Designing a minibinder against the ribosomal silencing factor RsfS

RsfS is a bacterial protein that dampens translation by keeping the ribosomal subunits from joining. The site considered here combines a largely hydrophobic strand surface, which also carries acidic side chains, with neighbouring loops and a helical stretch. All structures and binding effects described here are computed, not measured, and could be mistaken.

Target sequence: MNMSMDVSYTLVTHAVEAMLDKKARDVTVMDMRDVAGFVDYFVIGTGDSELQIKAVAEEVRARLHTQCGEKPWHLEGADVWQWVLLDYVDVVVHVFSPEKRAFYDLERLWGDAPKKHADPTGLLHEGGLRTSGGAG

Starting binder, 67 residues: PSAMFVKFPAILMNKFIAKEKSLLRAAGVTDDAEQSRIIAEEMGVDPKAPDAPLRFLDWNLERNRQQ

Predicted structure:
């Protein structure tokens, strides 16, 4: 059964806020619903150190638990803190080092997925510093 | 490559399989072995093959480009 869009998007908004609270960079939401067919959203952020990646991931876990009552089905990468994956079924959260984000480049792999970027206040905007939508 | 390079495609493949089984149950196909055969045929990938997760990812990305 597909969860309602409100539930998945609520997880997204809290994940974005948690990432920004811990100063993650380049916080991006990918709408995967029409592209992948088995997940609704990816939420992606970058931490500049192992300590920051850990802090971001732990804040996402804590906030989704306290605000949404959700625990991850899978948690991966919390041993080396270079790419942490938190799987909330319909929402998958990714916390990358800059090097791993550039190397795996999930945004390019699913380049057709609509993307929004968080500003410092948590508001989501289409496009980023590059030409909106036209780079695809 | 990190352990995540191998794990991530497998996570996605397993999420796809779980979703497809749910859809098949809703459509009246309730036998697990039959569900598994239909899904493997759709993907063109034997999920037990060592390279299945990477082959699944390639298949899924190519399929999405056609949509």
């Amino acid at each position: 059964m597909n969860m309602s869009m409100d539930v998945s998007y609520t997880l997204v908004t809290h994940a974005v806020e948690a990432m920004l609270d811990k100063k993650a960079r380049d916080v991006t939401v990918m709408d995967m619903r029409d592209v992948a067919g088995f997940v609704d959203y990816f939420v992606i952020g970058t931490g500049d150190s192992e300590l920051q990646i850990k802090a971001v991931a732990e804040e996402v876990r804590a906030r989704l638990h306290t605000q949404c009552g959700e625990k991850p089905w899978h948690l991966e990468g919390a041993d080396v803190w270079q790419w942490v994956l938190l799987d909330y079924v319909d929402v998958v959260v990714h916390v990358f080092s800059p090097e791993k984000r550039a190397f795996y480049d999930l945004e390019r792999l699913w380049g057709d997925a609509p993307k929004k970027h968080a500003d410092p206040t948590g508001l989501l905007h289409e496009g980023g510093l590059r030409t909106s939508g036209g780079a695809g | 490559p990190s352990a995540m390079f191998v794990k991530f495609p497998a996570i996605l493949m397993n999420k796809f399989i779980a979703k497809e089984k749910s859809l098949l149950r809703a459509a009246g196909v309730t036998d697990d072995a039959e569900q598994s055969r239909i899904i493997a045929e759709e993907m063109g990938v034997d999920p037990k093959a060592p390279d299945a997760p990477l082959r699944f990812l390639d298949w899924n990305l190519e399929r999405n480009r056609q949509q």

The binder meets the site with helices 1 and 3. Helix 1 lies across the target's strands, including W83 and L85, while helix 3 reaches the target's V35 and L109. Both touch target F38 and W110. Each variant is made from the best design so far, called the template, and compared with it.

1. The first variant is L12F/F16Y/Q67H. In helix 1, L12 rests against target F38 and W110, and F16 against F38; the terminal Q67 has no lasting contact. In the prediction, this mutant looks like a step backward, and the template stays. The variant cannot be placed reliably on the target, so its contacts are unknown. Extra bulk around target F38 may be responsible, but the edits are not separated.

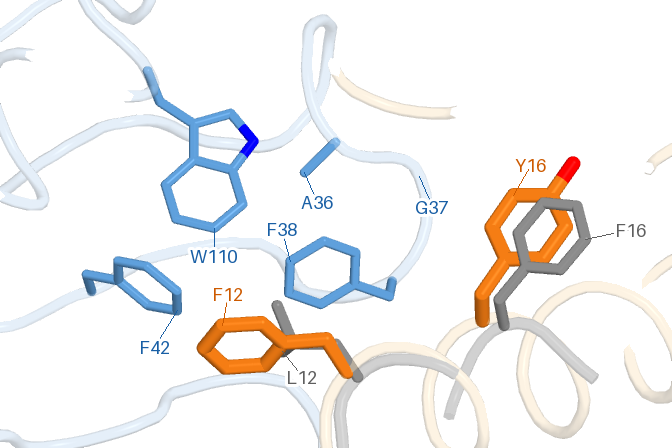
L12F and F16Y near target F38, F42 and W110, with old side chains in gray, new ones in orange and target residues in blue. Only one of the repeated predictions is pictured each time, with dashes for its possible hydrogen bonds; the text counts only contacts that most of the models share.

2. F56K changes a helix 3 residue whose ring lies against target F38. Introducing it lowers the predicted affinity sharply, and it is dropped. No dependable bound structure emerges. A likely reason is that a flexible, charged lysine is a poor substitute for a flat, nonpolar ring beside the target's phenylalanine.

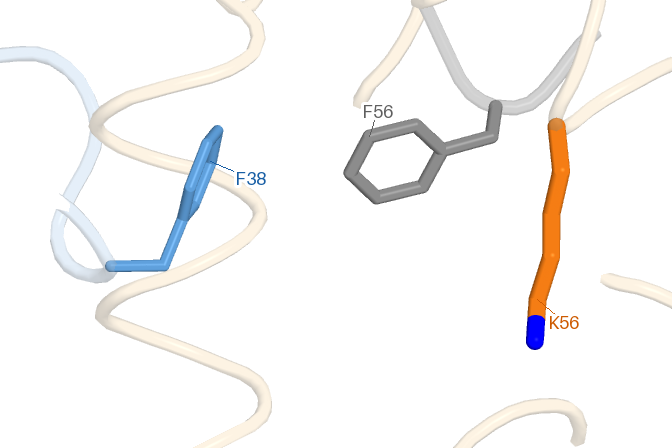
F56K beside target F38, with the variant laid onto the template's pose.

3. K19H/L61E/N64Y alters K19, which grazes target G37; L61, which sits against target L109 and W110; and N64, which touches target V35 and hydrogen-bonds to its backbone. The variant's computed affinity is far lower than the template's, so it is set aside. Its placement is uncertain. A carboxylate on a hydrophobic patch could be costly, as could losing the asparagine's hydrogen bond, but no single edit can be blamed.

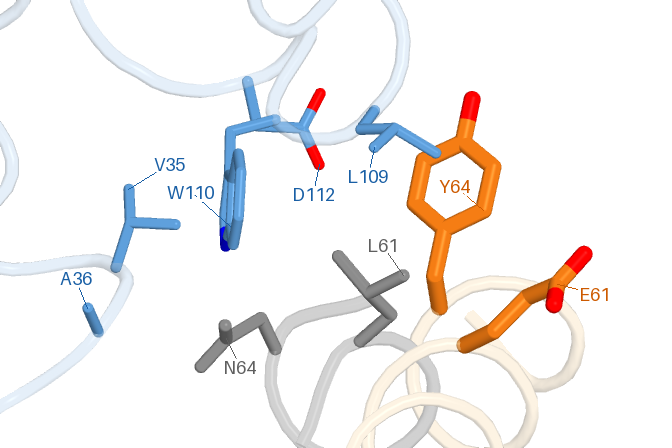
N64Y and L61E near target V35, L109, W110 and D112, overlaid on the template's pose.

4. A3P/L61V pairs an edit at A3, which has no steady target contact, with one at the leucine facing target L109 and W110. If these edits are introduced, the predicted verdict for binding is improvement, and the variant becomes the template. V61 keeps the leucine's partners, P3 stays off the target, and binder K15 loses contact with target V39. These contacts do not explain the gain. Proline may suit the start of helix 1, though its effect is not isolated.

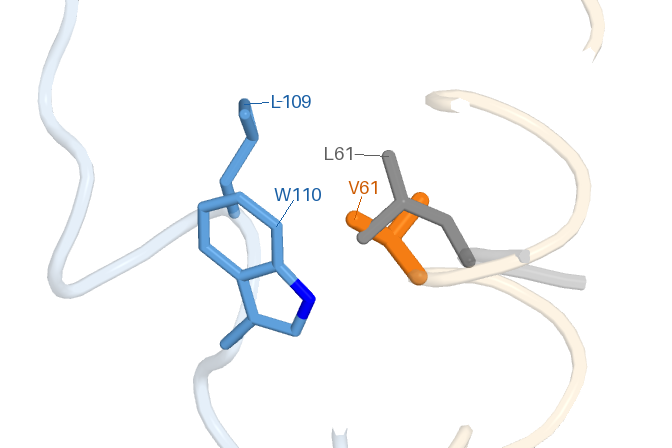
L61V beside target L109 and W110.

5. I11V/K15Y changes helix 1. In this template I11 touches target E76, while K15 lies along target F38, forms a salt bridge with D87 and hydrogen-bonds to the backbone of V89. As modelled, the mutant looks like a large step backward and is discarded. It has no trustworthy pose. The shorter valine may leave a gap, or the rigid tyrosine ring may not fit where lysine could bend.

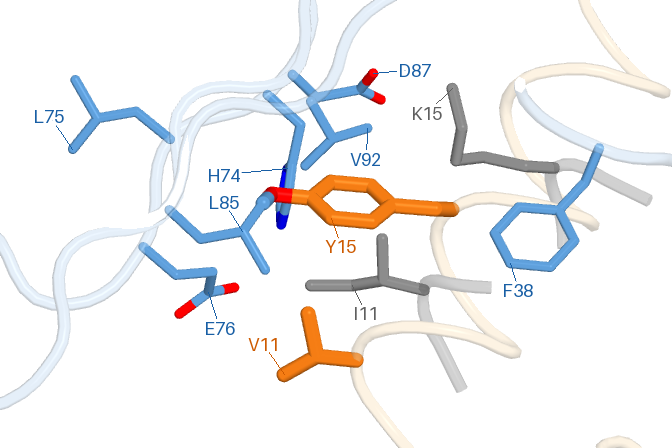
K15Y and I11V among target F38, H74, E76, L85 and D87.

6. I39V trims a residue in the binder's helix 2 that makes no regular contact with RsfS. Introducing it leaves the predicted affinity about the same, and the template is unchanged. The valine is also away from the interface, which probably explains why losing a methyl group matters so little.

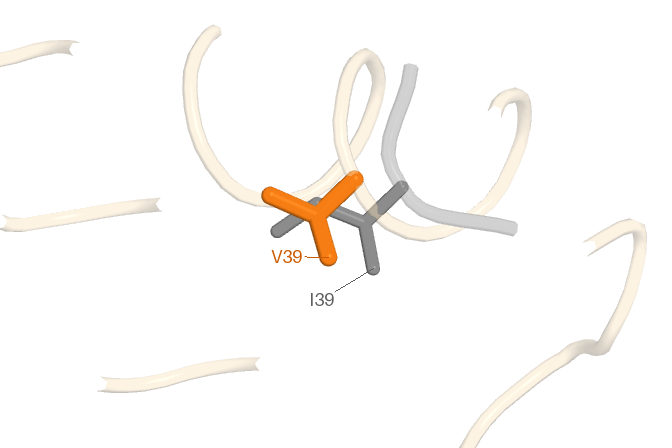
I39V in the binder, with no target residue near enough to draw.

7. F8M replaces a helix 1 ring nestled among target W83, L85, H94, L106 and W110. The variant's expected affinity is far below the template's, and F8 stays. Methionine keeps target W83 and L85 and reaches E76, but loses H94, L106 and W110; contacts of binder M4, L12 and K15 also shift. The inference is that a broad ring spans this pocket from the strands to the helical side, and a slender chain cannot.

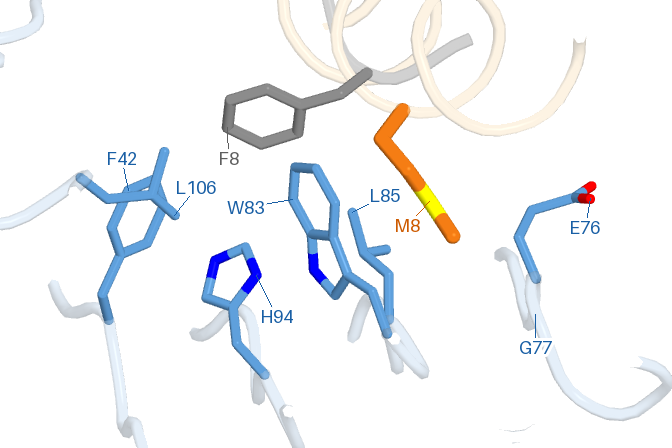
F8M among target F42, E76, W83, L85, H94 and L106.

8. P9A/I39V/V61L edits two binder positions without steady target contacts and returns leucine to position 61, where valine touches target L109 and W110. With these edits, the computed verdict is a large improvement, and all three enter the template. A9 and V39 of the binder stay off the target, and L61 has the same partners as before. Elsewhere, binder M4, F5 and F8 gain contacts with target G77, W83 and F42, respectively, while K15 and N60 lose some, including N60's hydrogen bond to target W110. Removing a proline from within helix 1 may let it seat better, and leucine may fill its patch more fully. I39V alone changed little, but the other two edits cannot be disentangled.

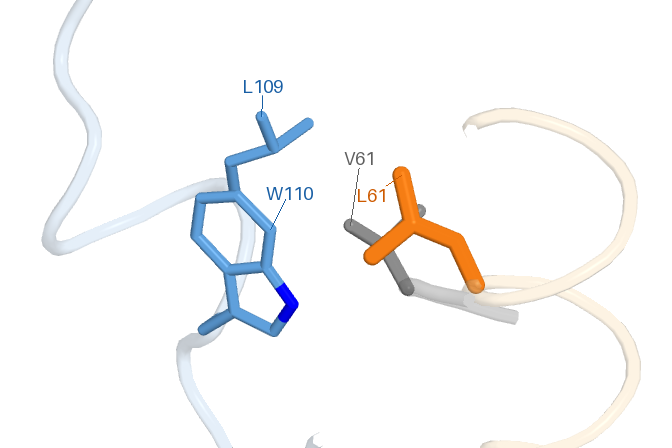
V61L next to target L109 and W110.

9. N60S shortens a helix 3 residue that now leans on target F38. The mutant looks like an improvement in the prediction and becomes the template. Serine only brushes F38. Binder L12 gains contact with target F42, while binder K19 loses its contact with target F38 and a salt bridge to D90. A smaller side chain may let the nearby hydrophobic residues settle closer, although the contacts give no clear explanation.

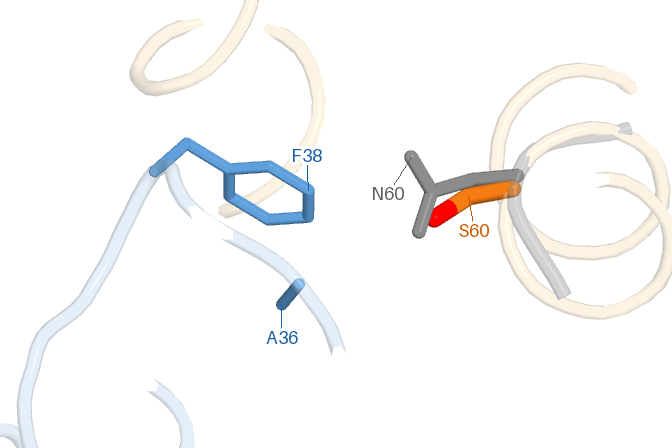
N60S near target A36 and F38.

10. F8W/I11H alters F8, in the pocket lined by target F42, W83, L85, H94, L106 and W110, and I11, now against target H74 and L85. Introducing the pair greatly lowers the modelled affinity, so neither is kept. W8 reaches target L109 but loses F42, as does binder L12. H11 leaves target L85, touches W73 and H74, and hydrogen-bonds to D87. The larger rings may hold helix 1 out of its seat, at a cost the new hydrogen bond does not repay.

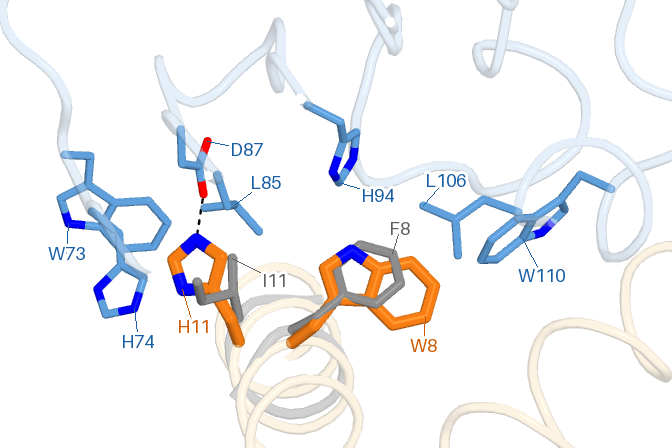
F8W and I11H among target W73, H74, L85, D87, H94 and W110.

11. I11F changes only the isoleucine that meets target H74 and L85. This variant's predicted affinity is much lower than the template's, and I11 remains. Phenylalanine keeps those partners and adds target D87 and V92, but binder M4 loses target G77 and binder L12 loses target F42. The ring seems to act as a wedge, gaining contacts for itself while disturbing others along the helix.

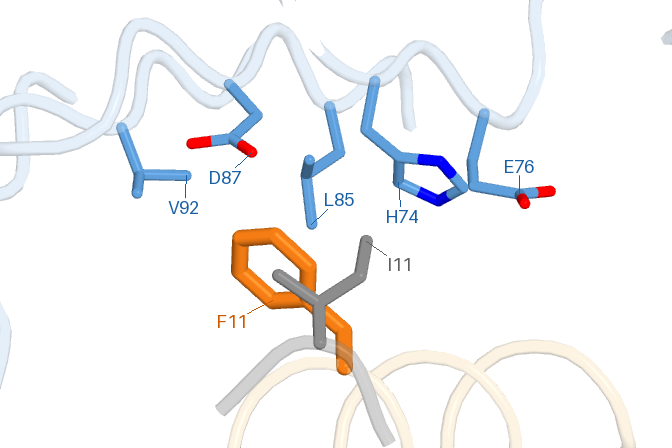
I11F among target H74, E76, L85, D87 and V92.

12. K15I removes the lysine that touches target F38, pairs with D87 and hydrogen-bonds to the V89 backbone. If it is introduced, the expected verdict is essentially no change, and the template keeps lysine. Isoleucine gives up the polar bonds but nestles against target F38, V39, W73 and V89, and binder K19 gains a hydrogen bond to the target's F38 backbone. These new contacts apparently make up for the salt bridge.

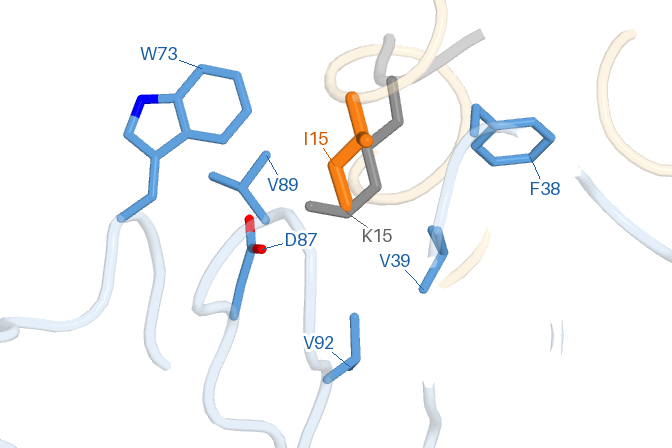
K15I among target F38, V39, W73, D87 and V89.

13. K7R exchanges the helix 1 lysine that forms a salt bridge with target E76. Computationally, the mutant looks like a wash, and it is not carried forward. Arginine makes the same bridge, and binder K19 picks up a hydrogen bond to the backbone of target G37. Either positive side chain seems to serve here.

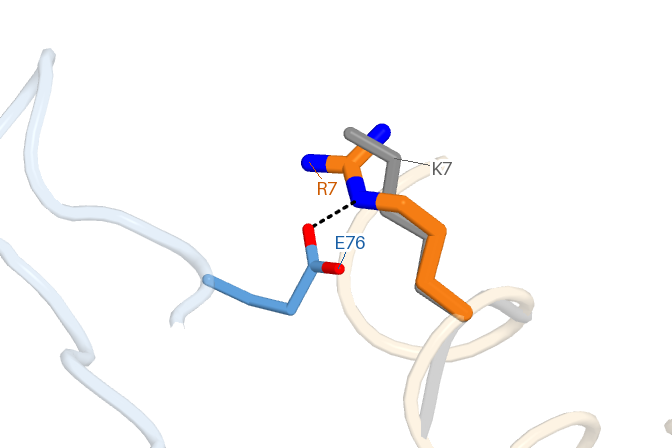
K7R beside target E76.

14. M4A/F16L/S60G shrinks M4, which covers target E76, G77 and W83; F16, which lies against target F38; and S60, which skims that same ring. Introducing these edits cuts the predicted affinity steeply, and the template stands. The bound arrangement is too uncertain to read. Lost packing at both ends of helix 1's contact strip could contribute, as could a glycine loosening helix 3.

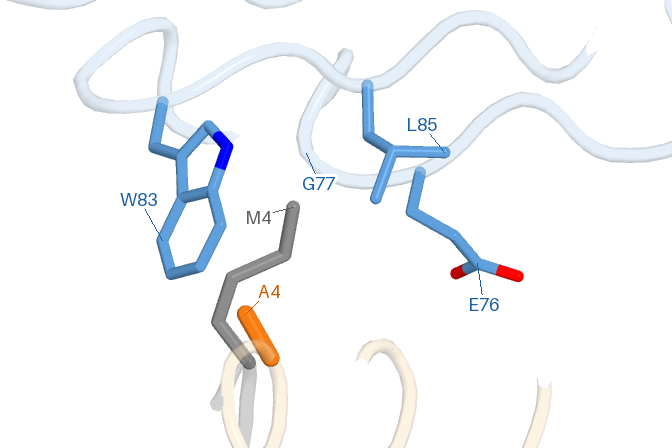
M4A near target E76, G77, W83 and L85, with the variant superimposed on the template's pose.

15. L61T replaces the leucine resting on target L109 and W110. The variant's computed affinity is lower than the template's, so leucine stays. Threonine touches the same residues, but offers less nonpolar surface and brings a hydroxyl to a hydrophobic patch. Since the similarly sized valine appeared in an improved variant, polarity may matter more than size, though valine was never tested alone.

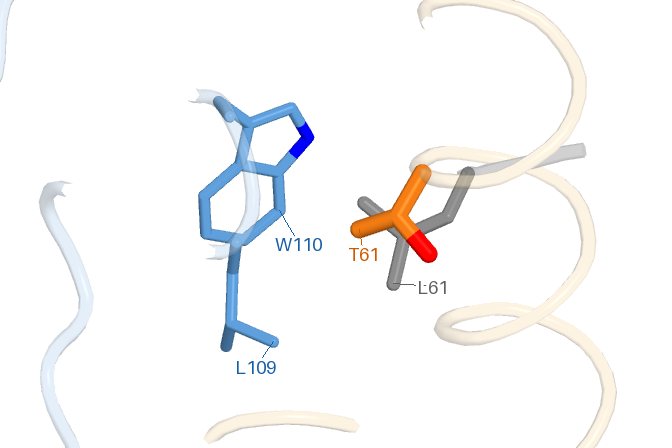
L61T beside target L109 and W110.

16. K15R/F56Y edits two binder residues that touch target F38, with K15 also bonding to target D87 and the V89 backbone. With both edits, the predicted verdict is severe impairment, and they are dropped. R15 touches target F38 and V89 without the polar bonds, and Y56 scarcely reaches F38, although binder N64 gains a hydrogen bond to target D112. Since K15I shed the same bonds at little cost, weaker packing at position 56 is a plausible cause, but arginine may also fail to compensate as isoleucine seems to.

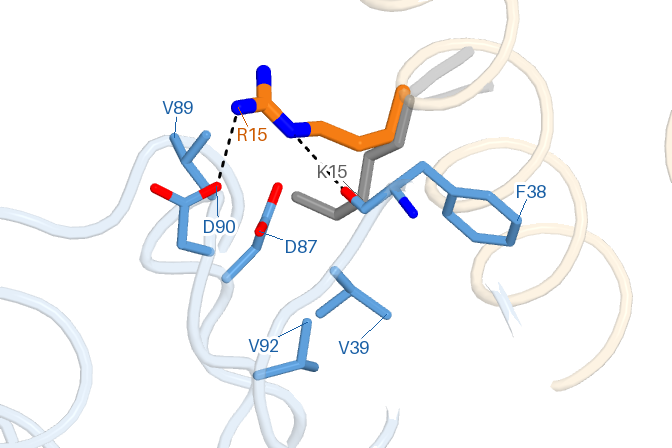
K15R among target F38, V39, D87, V89 and D90.

17. A40S/A49S changes alanines in the binder's helix 2 and a loop, neither in steady contact with the target. In the prediction, the mutant looks like a wash, and the template is retained. The serines also stay clear of RsfS, so their hydroxyls presumably have little bearing on the interface.

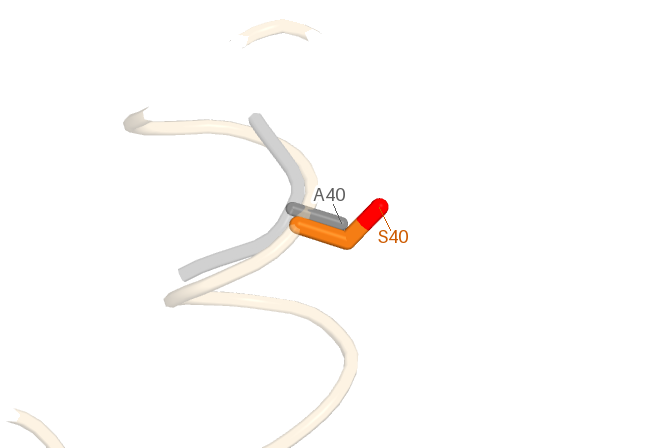
A40S in the binder, with no target residue close enough to show.

The best design overall is variant 9, which carries A3P/P9A/I39V/N60S relative to the start. It is predicted to bind far better than the starting design, and its interface is modelled with confidence.

Final binder: PSPMFVKFAAILMNKFIAKEKSLLRAAGVTDDAEQSRIVAEEMGVDPKAPDAPLRFLDWSLERNRQQ

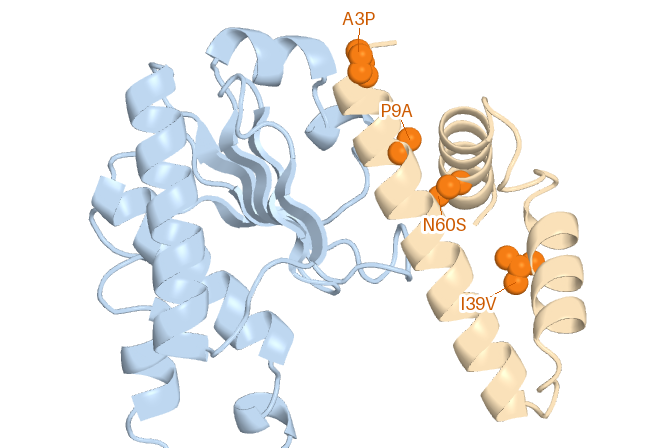
The final complex, with the target in pale blue, the binder in pale orange and side chains that differ from the start as orange spheres.

The predictions favor a closely fitted hydrophobic face on helix 1. At its centre, binder F8 fills the pocket formed by target F42, W83, L85, H94, L106 and W110. Methionine fares much worse there, as does tryptophan when paired with I11H. Position 11 suits isoleucine better than a ring, and binder M4 and F5 extend the face over target W83. Binder L12, F16 and F56 gather around target F38, while L12, L57 and L61 cover target W110. Phenylalanine is favored at position 56, and a nonpolar side chain such as leucine at 61.

At the edges, the predictions allow more freedom: lysine or arginine at binder position 7 opposite target E76, and lysine or isoleucine at 15, with serine preferred to asparagine at 60. Proline at 3 and alanine at 9 accompany predicted gains without touching the target, though neither is isolated. The changes to avoid are those that put charge or polarity against target F38, L109 and W110, add bulk at binder position 11, or pare down several interface side chains at once.